Scientist: The target is a DUF7344 domain-containing protein from Natrialbaceae.

Target sequence: MSERFIEYDTVLDLCRNRQRRIILAVLTNQQRSVPLNDLVEAVNKHDHHREDTAGSEDEISEIGLSLYHKHIPALEEASVIAYDEHRKLVEPTERFDELEPYLSTVLEADPELESPVEL

Starting nanobody, numbered sequentially along the chain: EVQLVESGGGLVQPGGSLRLSCAASGVTFDFYLMGWFRQAPGKGREFVATHTITPRISRTNYADSVKGRFTISRDNAGNSVYLQMNSLRAEDTAVYYCLFVNTYSEDDEELFYYWGQGTQVTVSS

In silico complex, binder last:
Amino acid sequence: MSERFIEYDTVLDLCRNRQRRIILAVLTNQQRSVPLNDLVEAVNKHDHHREDTAGSEDEISEIGLSLYHKHIPALEEASVIAYDEHRKLVEPTERFDELEPYLSTVLEADPELESPVEL
Amino acid sequence: EVQLVESGGGLVQPGGSLRLSCAASGVTFDFYLMGWFRQAPGKGREFVATHTITPRISRTNYADSVKGRFTISRDNAGNSVYLQMNSLRAEDTAVYYCLFVNTYSEDDEELFYYWGQGTQVTVSS
Repeated sequence: MSERFIEYDTVLDLCRNRQRRIILAVLTNQQRSVPLNDLVEAVNKHDHHREDTAGSEDEISEIGLSLYHKHIPALEEASVIAYDEHRKLVEPTERFDELEPYLSTVLEADPELESPVEL
Repeated sequence: EVQLVESGGGLVQPGGSLRLSCAASGVTFDFYLMGWFRQAPGKGREFVATHTITPRISRTNYADSVKGRFTISRDNAGNSVYLQMNSLRAEDTAVYYCLFVNTYSEDDEELFYYWGQGTQVTVSS
């Protein structure tokens, strides 16, 4: 296997969004398929900048829509996950494993995100 | 507008040393992640070293090819990052770029990152 250049801009772009940073942090900790709903709950639990005393069903639904329509597509486009729509499972790819050391470095720089992020 | 300026490059013999500096201007916010990357002619940009400082951690990371020879550091004010390069080899010849990353956590606001202009390091007899 030839030595592959890692485009660090890809890592930085994936990490631009706070909710996506939480998703990526969960995936680095689990290193296996994660149900979509577990990611929704992890974002709800760890996204401290969203003021909501209830963690309400409306808030959880909004996070779920963001994951399904924005974050999963962005992660798939970068080839770092595969989404199994039938099983609702998010699976890190070989490319995720290649990028993981660099993702971890950027994620550690988020002072409001504890790493590793646990479900 | 943020501007990053690298300096300290030059021509040096194998086994020699250089100290790179990168200074940020036009900033009123903190950078929790600073780093150095390099690019040899005809190749992609390669990770060299990072220095992360947050309220919770202070950590450095190095590419395997430079461990034990290069040291990343930053000044007390946090506006500059340095790369001390010892025991230089021909394969260290590249344009070196600094990277500064600002992490921002309000309202899904984006993480911002900035690349320097580059400084040439040439290791040759």

All structures and binding changes here are computed predictions, not laboratory measurements.

In the first step, what is the expected outcome of the binder replacements p.Tyr32Lys, p.Ile57Ser, p.Asp108Gly and p.Glu110Asp?

Colleague: Probably diminished binding. In CDR3, Glu110 forms a salt bridge with target Arg16, whereas the shorter aspartate only rests against it. Binder positions 32 in CDR1 and 57 in CDR2 stop packing on target Pro111 and Glu108 respectively, and Gly108 keeps just a glancing contact with target His49. Any of these losses could contribute. The starting design remains the reference, the best so far.

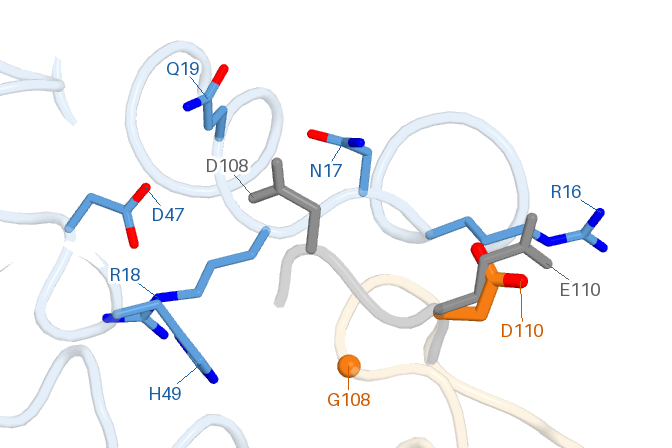
Binder p.Glu110Asp and p.Asp108Gly near target Arg16, Arg18 and His49, with old side chains gray, new ones orange and target residues blue. Here and below, any dashes link polar atoms that lie close in one sampled model; the discussion ignores those that don't recur across predictions.

Scientist: How would you characterise the effect of p.Ser105Leu?

Colleague: Neutral: predicted binding is about the same. This CDR3 serine only grazes target His49. Leucine lies against target Arg18 and Arg21, and its backbone hydrogen-bonds to His49. The extra contacts bring no evident gain, and the reference stands.

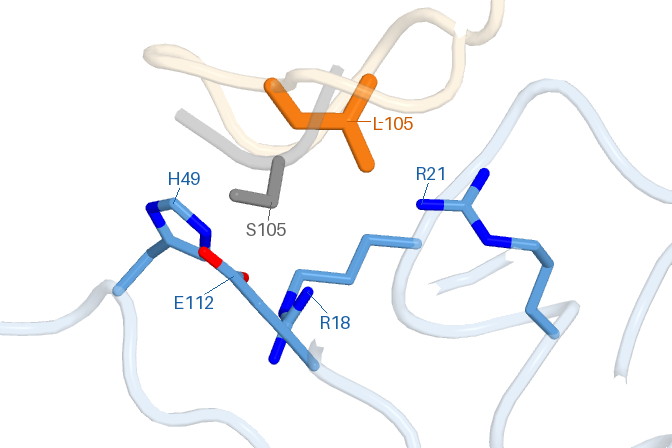
Binder p.Ser105Leu with target Arg18, Arg21, His49 and Glu112.

Scientist: Does p.Thr50Ser bring about stronger binding than the reference?

Colleague: No, predicted binding weakens sharply, so it is dropped. Thr50 in CDR2 packs against target Thr105, and with serine the complex cannot be modelled reliably. Serine keeps the hydroxyl but lacks the methyl group, which may fill space at the interface or support the binder's own structure.

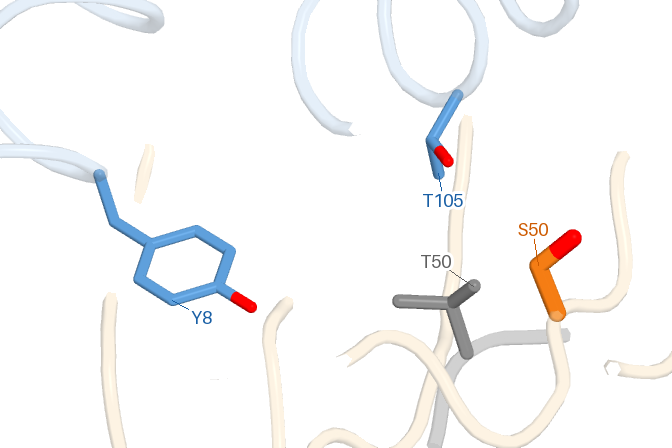
Binder p.Thr50Ser with target Tyr8 and Thr105.

Scientist: Is the p.Asp108Ser version a better binder than the reference?

Colleague: No, they are predicted to be on par, and the reference stays. Binder Asp108 only brushes target Asn17, Arg18 and His49, and serine makes no lasting contact. Binder Glu109 gains a backbone hydrogen bond with target Arg18 but sits near the like-charged target Asp47. Binder Thr50 also leaves target Thr105, so that contact alone probably doesn't explain the previous step.

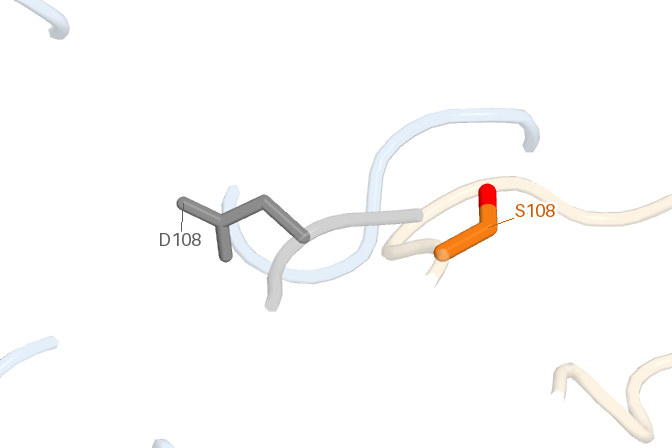
Binder p.Asp108Ser, with the old binder laid onto the new pose and no target residue near enough to draw.

Scientist: Tell me if p.Arg56His with p.Leu99Pro compromises binding.

Colleague: Yes, severely in the prediction, which finds no dependable binding arrangement. In the reference, Arg56 in CDR2 hydrogen-bonds to the backbone of target Asp110 and Leu113, while Leu99 in CDR3 packs on the helical target residues Tyr8 and Leu12. Histidine has less reach, and proline could distort the strand entering CDR3. Either may be responsible, and neither is kept.

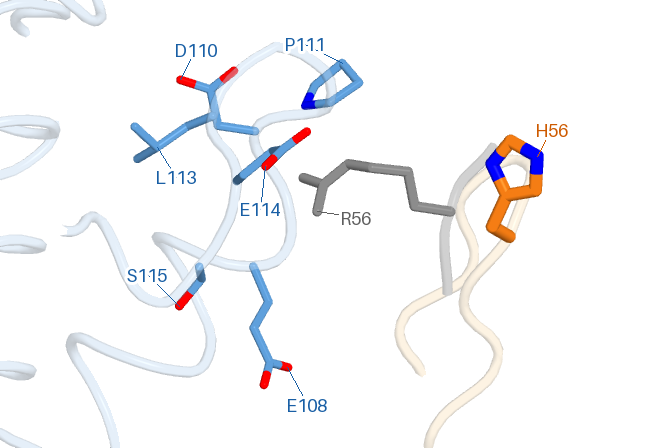
Binder p.Arg56His, laid onto the earlier design's pose, near target Asp110, Pro111 and Leu113.

Scientist: What outcome is expected from p.Glu109Tyr with p.Phe112Tyr?

Colleague: Probably improved binding, and this becomes the reference. In CDR3, Glu109 hardly meets target Arg16, but tyrosine packs against target Arg18, His49 and Glu112, with its backbone hydrogen-bonded to Arg21. An aromatic ring suits the flat faces of arginine and histidine. Binder Tyr113 also settles against target Asp13, though binder Thr103 loses its hold on target Ala109 and binder Leu33 leaves target Thr105. Binder position 112 has no stable contact either way, so Tyr109 is the likelier contributor, although the step doesn't separate them.

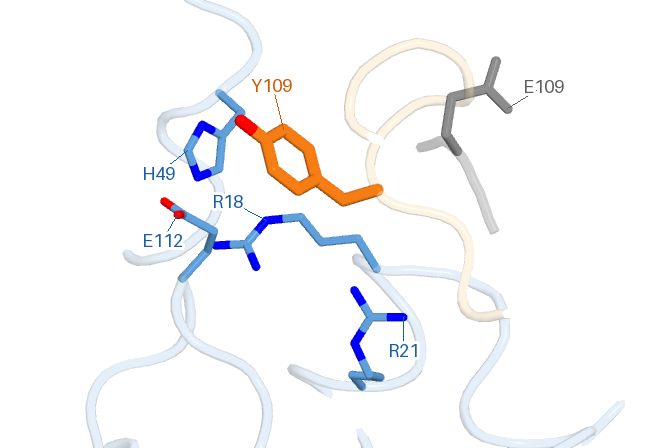
Binder p.Glu109Tyr with target Arg18, Arg21, His49 and Glu112.

Scientist: Characterise the effect of p.Tyr32Gly, p.Arg56Lys, p.Thr103Asn and p.Tyr113Lys together.

Colleague: Very unfavourable: predicted binding suffers and the pose becomes uncertain, so all are discarded. In the reference, binder Tyr113 lies against target Leu12 and Asp13 and hydrogen-bonds to the latter. Lysine could complement the acid but lacks the ring's broad surface. Binder Tyr32 and Arg56 both engage target Pro111, while Thr103 just grazes target Arg21. The loss can't be pinned on one replacement.

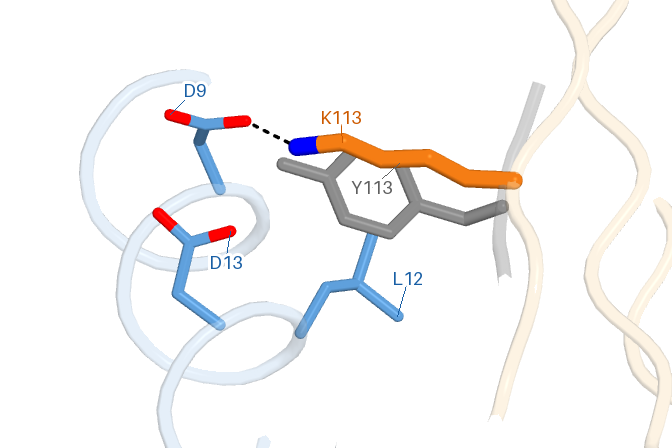
Binder p.Tyr113Lys with target Asp9, Leu12 and Asp13.

Scientist: Does p.Thr103Val give stronger binding than the reference?

Colleague: Yes, stronger binding is predicted, and it is carried forward. Where this CDR3 threonine only skims target Arg21, valine packs against target Asp110, and binder Leu33 regains target Thr105. Valine has nearly the same shape, with a methyl in place of the hydroxyl. That suggests close nonpolar packing serves better here than a hydroxyl without a steady target partner.

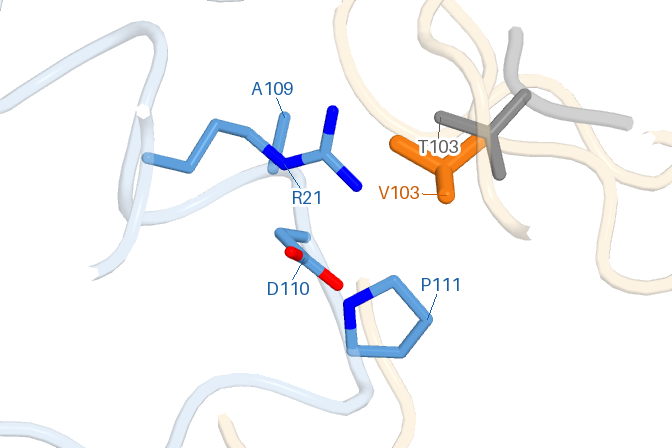
Binder p.Thr103Val with target Arg21, Ala109, Asp110 and Pro111.

Scientist: Is the version with p.Thr54Trp and p.Asp108Gln a better binder?

Colleague: No, it is predicted to be far poorer, and is set aside. In CDR2, Thr54 rests on target Ala109; tryptophan instead packs on target Pro111 and hydrogen-bonds to its backbone. Binder Ile57 and Arg59 lose their packing and salt bridge with target Glu108, perhaps because the bulky ring displaces the loop. Meanwhile, binder Asp108 has a salt bridge and a backbone hydrogen bond to target Arg18 in the current reference, and neutral glutamine keeps neither. Both replacements could be costly.

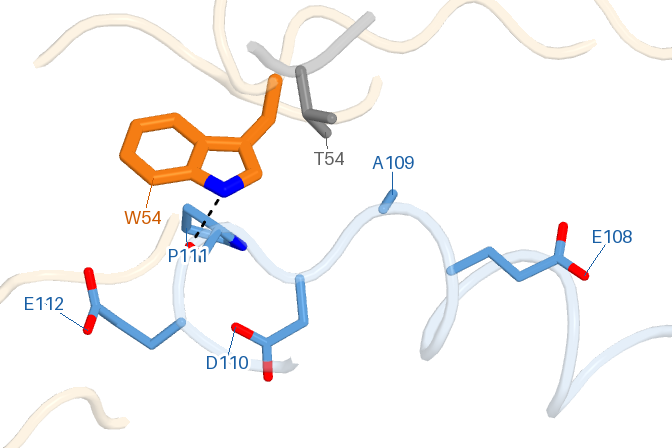
Binder p.Thr54Trp beside the target stretch from Glu108 to Glu112.

Scientist: Do p.Thr52Val, p.Tyr104Asp, p.Tyr109Gly and p.Leu111Met compromise binding?

Colleague: No, predicted binding is intact, though no better, so the reference holds. Gly109 gives up the ring's contacts but keeps the backbone hydrogen bond to target Arg21. Val52 in CDR2 adds target Glu108 to its contact with Ala109. Met111 in CDR3 preserves leucine's contacts with target Cys15, Arg16 and Arg21 and also reaches Val106. Binder position 104 has no persistent contact before or after. Gains may offset losses, or the Tyr109 ring may matter less than it appears to.

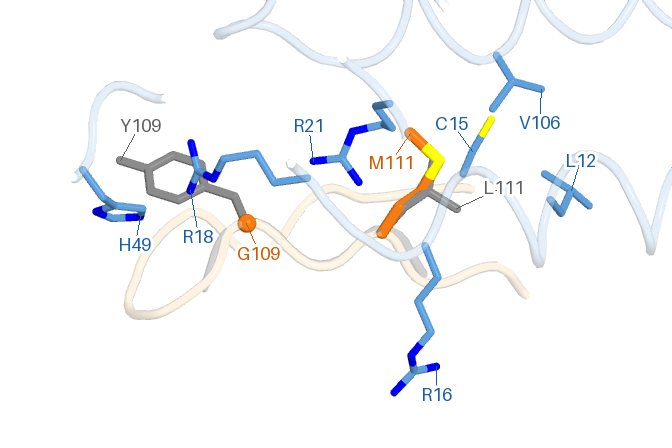
Binder p.Leu111Met and p.Tyr109Gly near target Cys15, Arg16, Arg18, Arg21, His49 and Val106.

Scientist: What is the expected outcome of p.Leu33Ile, p.Thr54Ile, p.Arg56Tyr and p.Tyr109Arg?

Colleague: Probably greatly diminished binding, with no trustworthy pose, so none is retained. In the reference, binder Leu33 and Thr54 meet target Ala109, Leu33 also meets Thr105, and binder Arg56 lies against target Glu114. Arginine at binder position 109 would bring positive charge near target Arg18 and Arg21. Repulsion is plausible, since uncharged glycine was tolerated there, but the reshaped CDR1 and CDR2 side chains could equally be responsible.

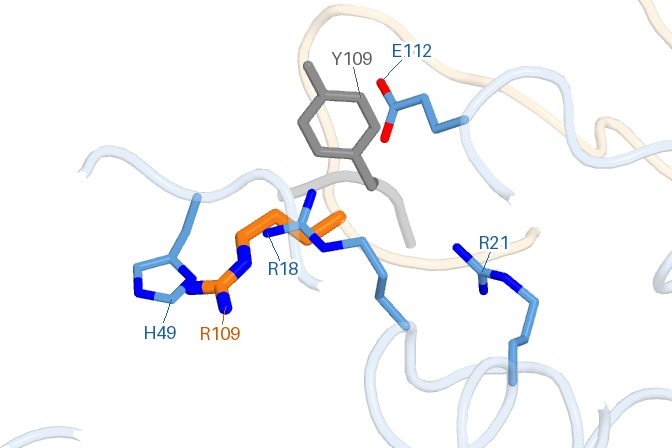
Binder p.Tyr109Arg with target Arg18, Arg21, His49 and Glu112.

Scientist: How would you characterise p.Val101Gln with p.Leu111Met?

Colleague: Strongly unfavourable: predicted binding suffers, no convincing complex emerges, and the pair is dropped. Val101 in CDR3 lightly touches target Leu12, and binder Leu111 packs beside target Cys15, Arg16 and Arg21. Met111 was tolerated earlier, albeit with other replacements, so suspicion falls on glutamine. A longer, polar side chain may fit badly next to that hydrophobic leucine on the target.

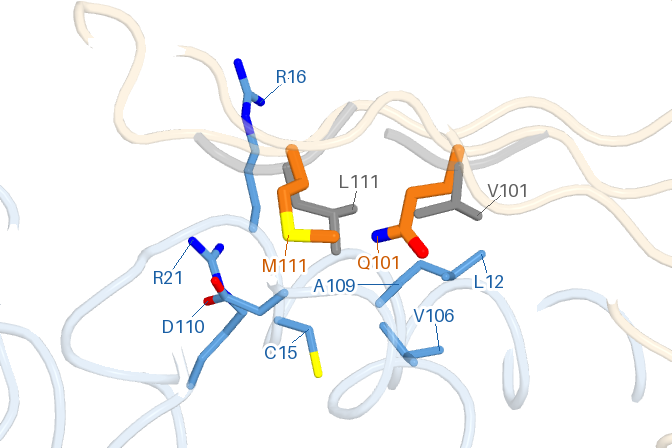
Binder p.Leu111Met and p.Val101Gln near target Leu12, Cys15, Arg16 and Val106.

Scientist: Do p.Pro55Met and p.Asp108Glu bring about stronger binding?

Colleague: No, predicted binding weakens, and the reference is unchanged. Glutamate keeps the charge of binder Asp108 but loses its salt bridge and backbone hydrogen bond to target Arg18. Length may therefore matter once that pairing exists, which it didn't when serine was tolerated. In CDR2, methionine loses proline's faint contact with target Pro111 and may loosen the loop, so it could share the blame.

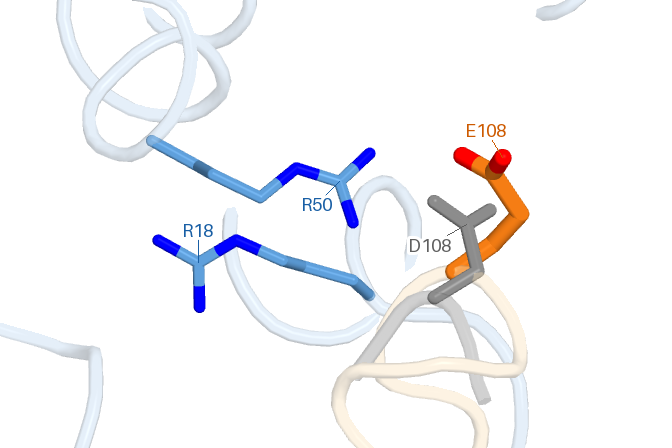
Binder p.Asp108Glu with target Arg18 and Arg50.

Scientist: Is the version with p.Phe29Ser, p.Tyr32Asn, p.Thr52Ile and p.Asp107Glu a better binder?

Colleague: Yes, it is predicted to be better, and becomes the reference. Binder Thr52 packs only on target Ala109, whereas the larger, nonpolar isoleucine spans Thr105, Glu108 and Ala109 along the helix. Binder Asn32 trades tyrosine's packing on target Ala109 and Pro111 for a hydrogen bond to the Ala109 backbone. Binder positions 29 and 107 make no regular contact in either form.

Elsewhere, binder Lys43, Val101 and Val103 gain contacts with target Phe5, Leu12 and Arg21 respectively, while binder Leu33 and Thr50 leave target Thr105. Ile52 and Asn32 are plausible contributors, but the credit belongs to the set.

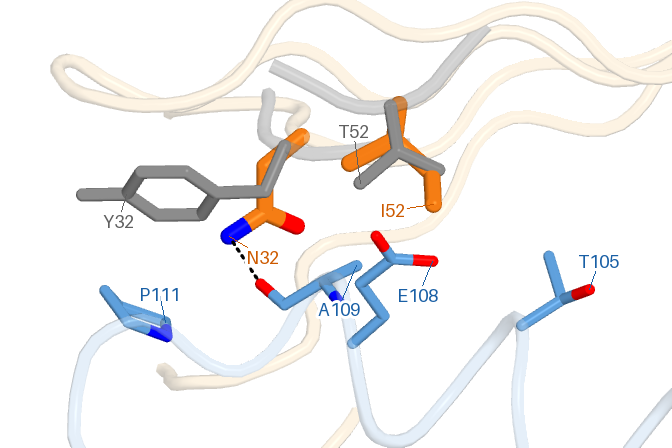
Binder p.Thr52Ile and p.Tyr32Asn with target Thr105, Glu108, Ala109 and Pro111.

Scientist: Tell me if p.Leu111Ile compromises binding.

Colleague: Yes, predicted binding is compromised, so leucine stays. Isoleucine keeps the packing on target Cys15 and Arg16 and the backbone hydrogen bonding to Arg16, but no longer reaches target Leu12. Binder Val103 also loses its bond to target Arg21, and binder Tyr113 its packing on target Asp13. Branching next to the backbone may suit this spot less well than the longer reach of leucine or methionine.

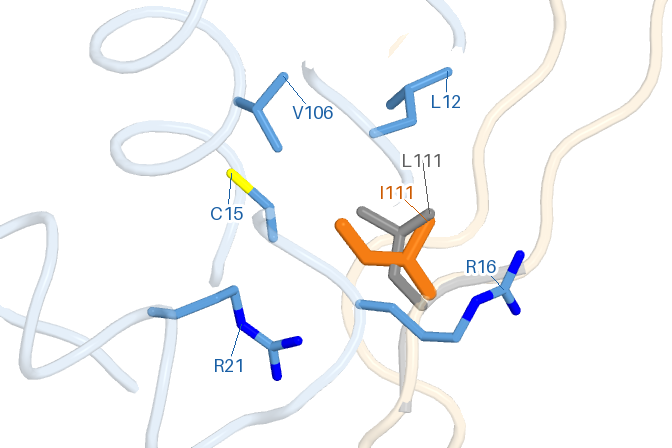
Binder p.Leu111Ile with target Leu12, Cys15, Arg16, Arg21 and Val106.

Scientist: What outcome is expected from p.Asn32Ser?

Colleague: Probably unchanged binding, so the reference keeps asparagine. Serine makes a similar hydrogen bond to the backbone of target Ala109 and also packs against that residue. Either small polar side chain seems adequate here.

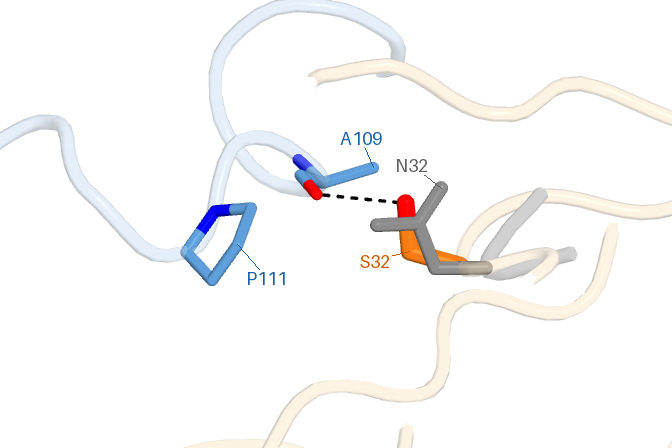
Binder p.Asn32Ser with target Ala109 and Pro111.

Scientist: Which design is best overall?

Colleague: The one carrying p.Phe29Ser, p.Tyr32Asn, p.Thr52Ile, p.Thr103Val, p.Asp107Glu, p.Glu109Tyr and p.Phe112Tyr. It has a confidently modelled interface and is predicted to bind far better than the start.

Its sequence is: EVQLVESGGGLVQPGGSLRLSCAASGVTSDFNLMGWFRQAPGKGREFVATHIITPRISRTNYADSVKGRFTISRDNAGNSVYLQMNSLRAEDTAVYYCLFVNVYSEEDYELYYYWGQGTQVTVSS

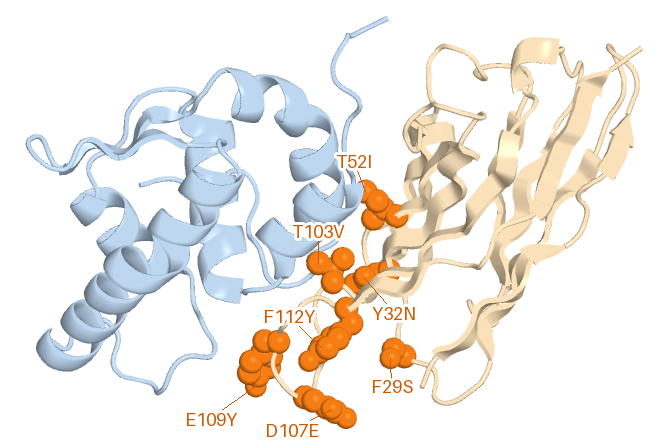
The whole final complex, with the target pale blue, the binder pale orange and side chains that differ from the start as orange spheres.

Scientist: What does this target want from a binder?

Colleague: The predictions favour nonpolar cover over two helical patches. Around target Tyr8, Leu12 and Cys15, that comes from binder Phe37, Leu99, Val101, Leu111 and Tyr113. Along the target stretch from Tyr102 to Ala109, it comes from binder Leu33, Phe47, Ile52, Ile57 and Val103, with a modestly sized Thr54 alongside.

Polar contacts frame that packing. Binder Arg59 pairs with target Glu108, Tyr113 with target Asp13 and Trp115 with target Asp9, and a small polar residue at binder position 32 bonds to the target's Ala109 backbone. The CDR3 backbone bonds to target Arg16 and Arg21, while binder Tyr104 and Tyr109 lie against target Arg18 and His49, though neither ring appears indispensable.

The clearest things to avoid in the binder are serine at 50 and isoleucine at 111, each predicted to be harmful alone. Combined replacements also argue, less firmly, against proline at 99, glutamine at 101, bulk at 54, a longer side chain at 108, positive charge at 109 and replacing Arg56 or Tyr113. Extra contacts alone do not assure a predicted gain.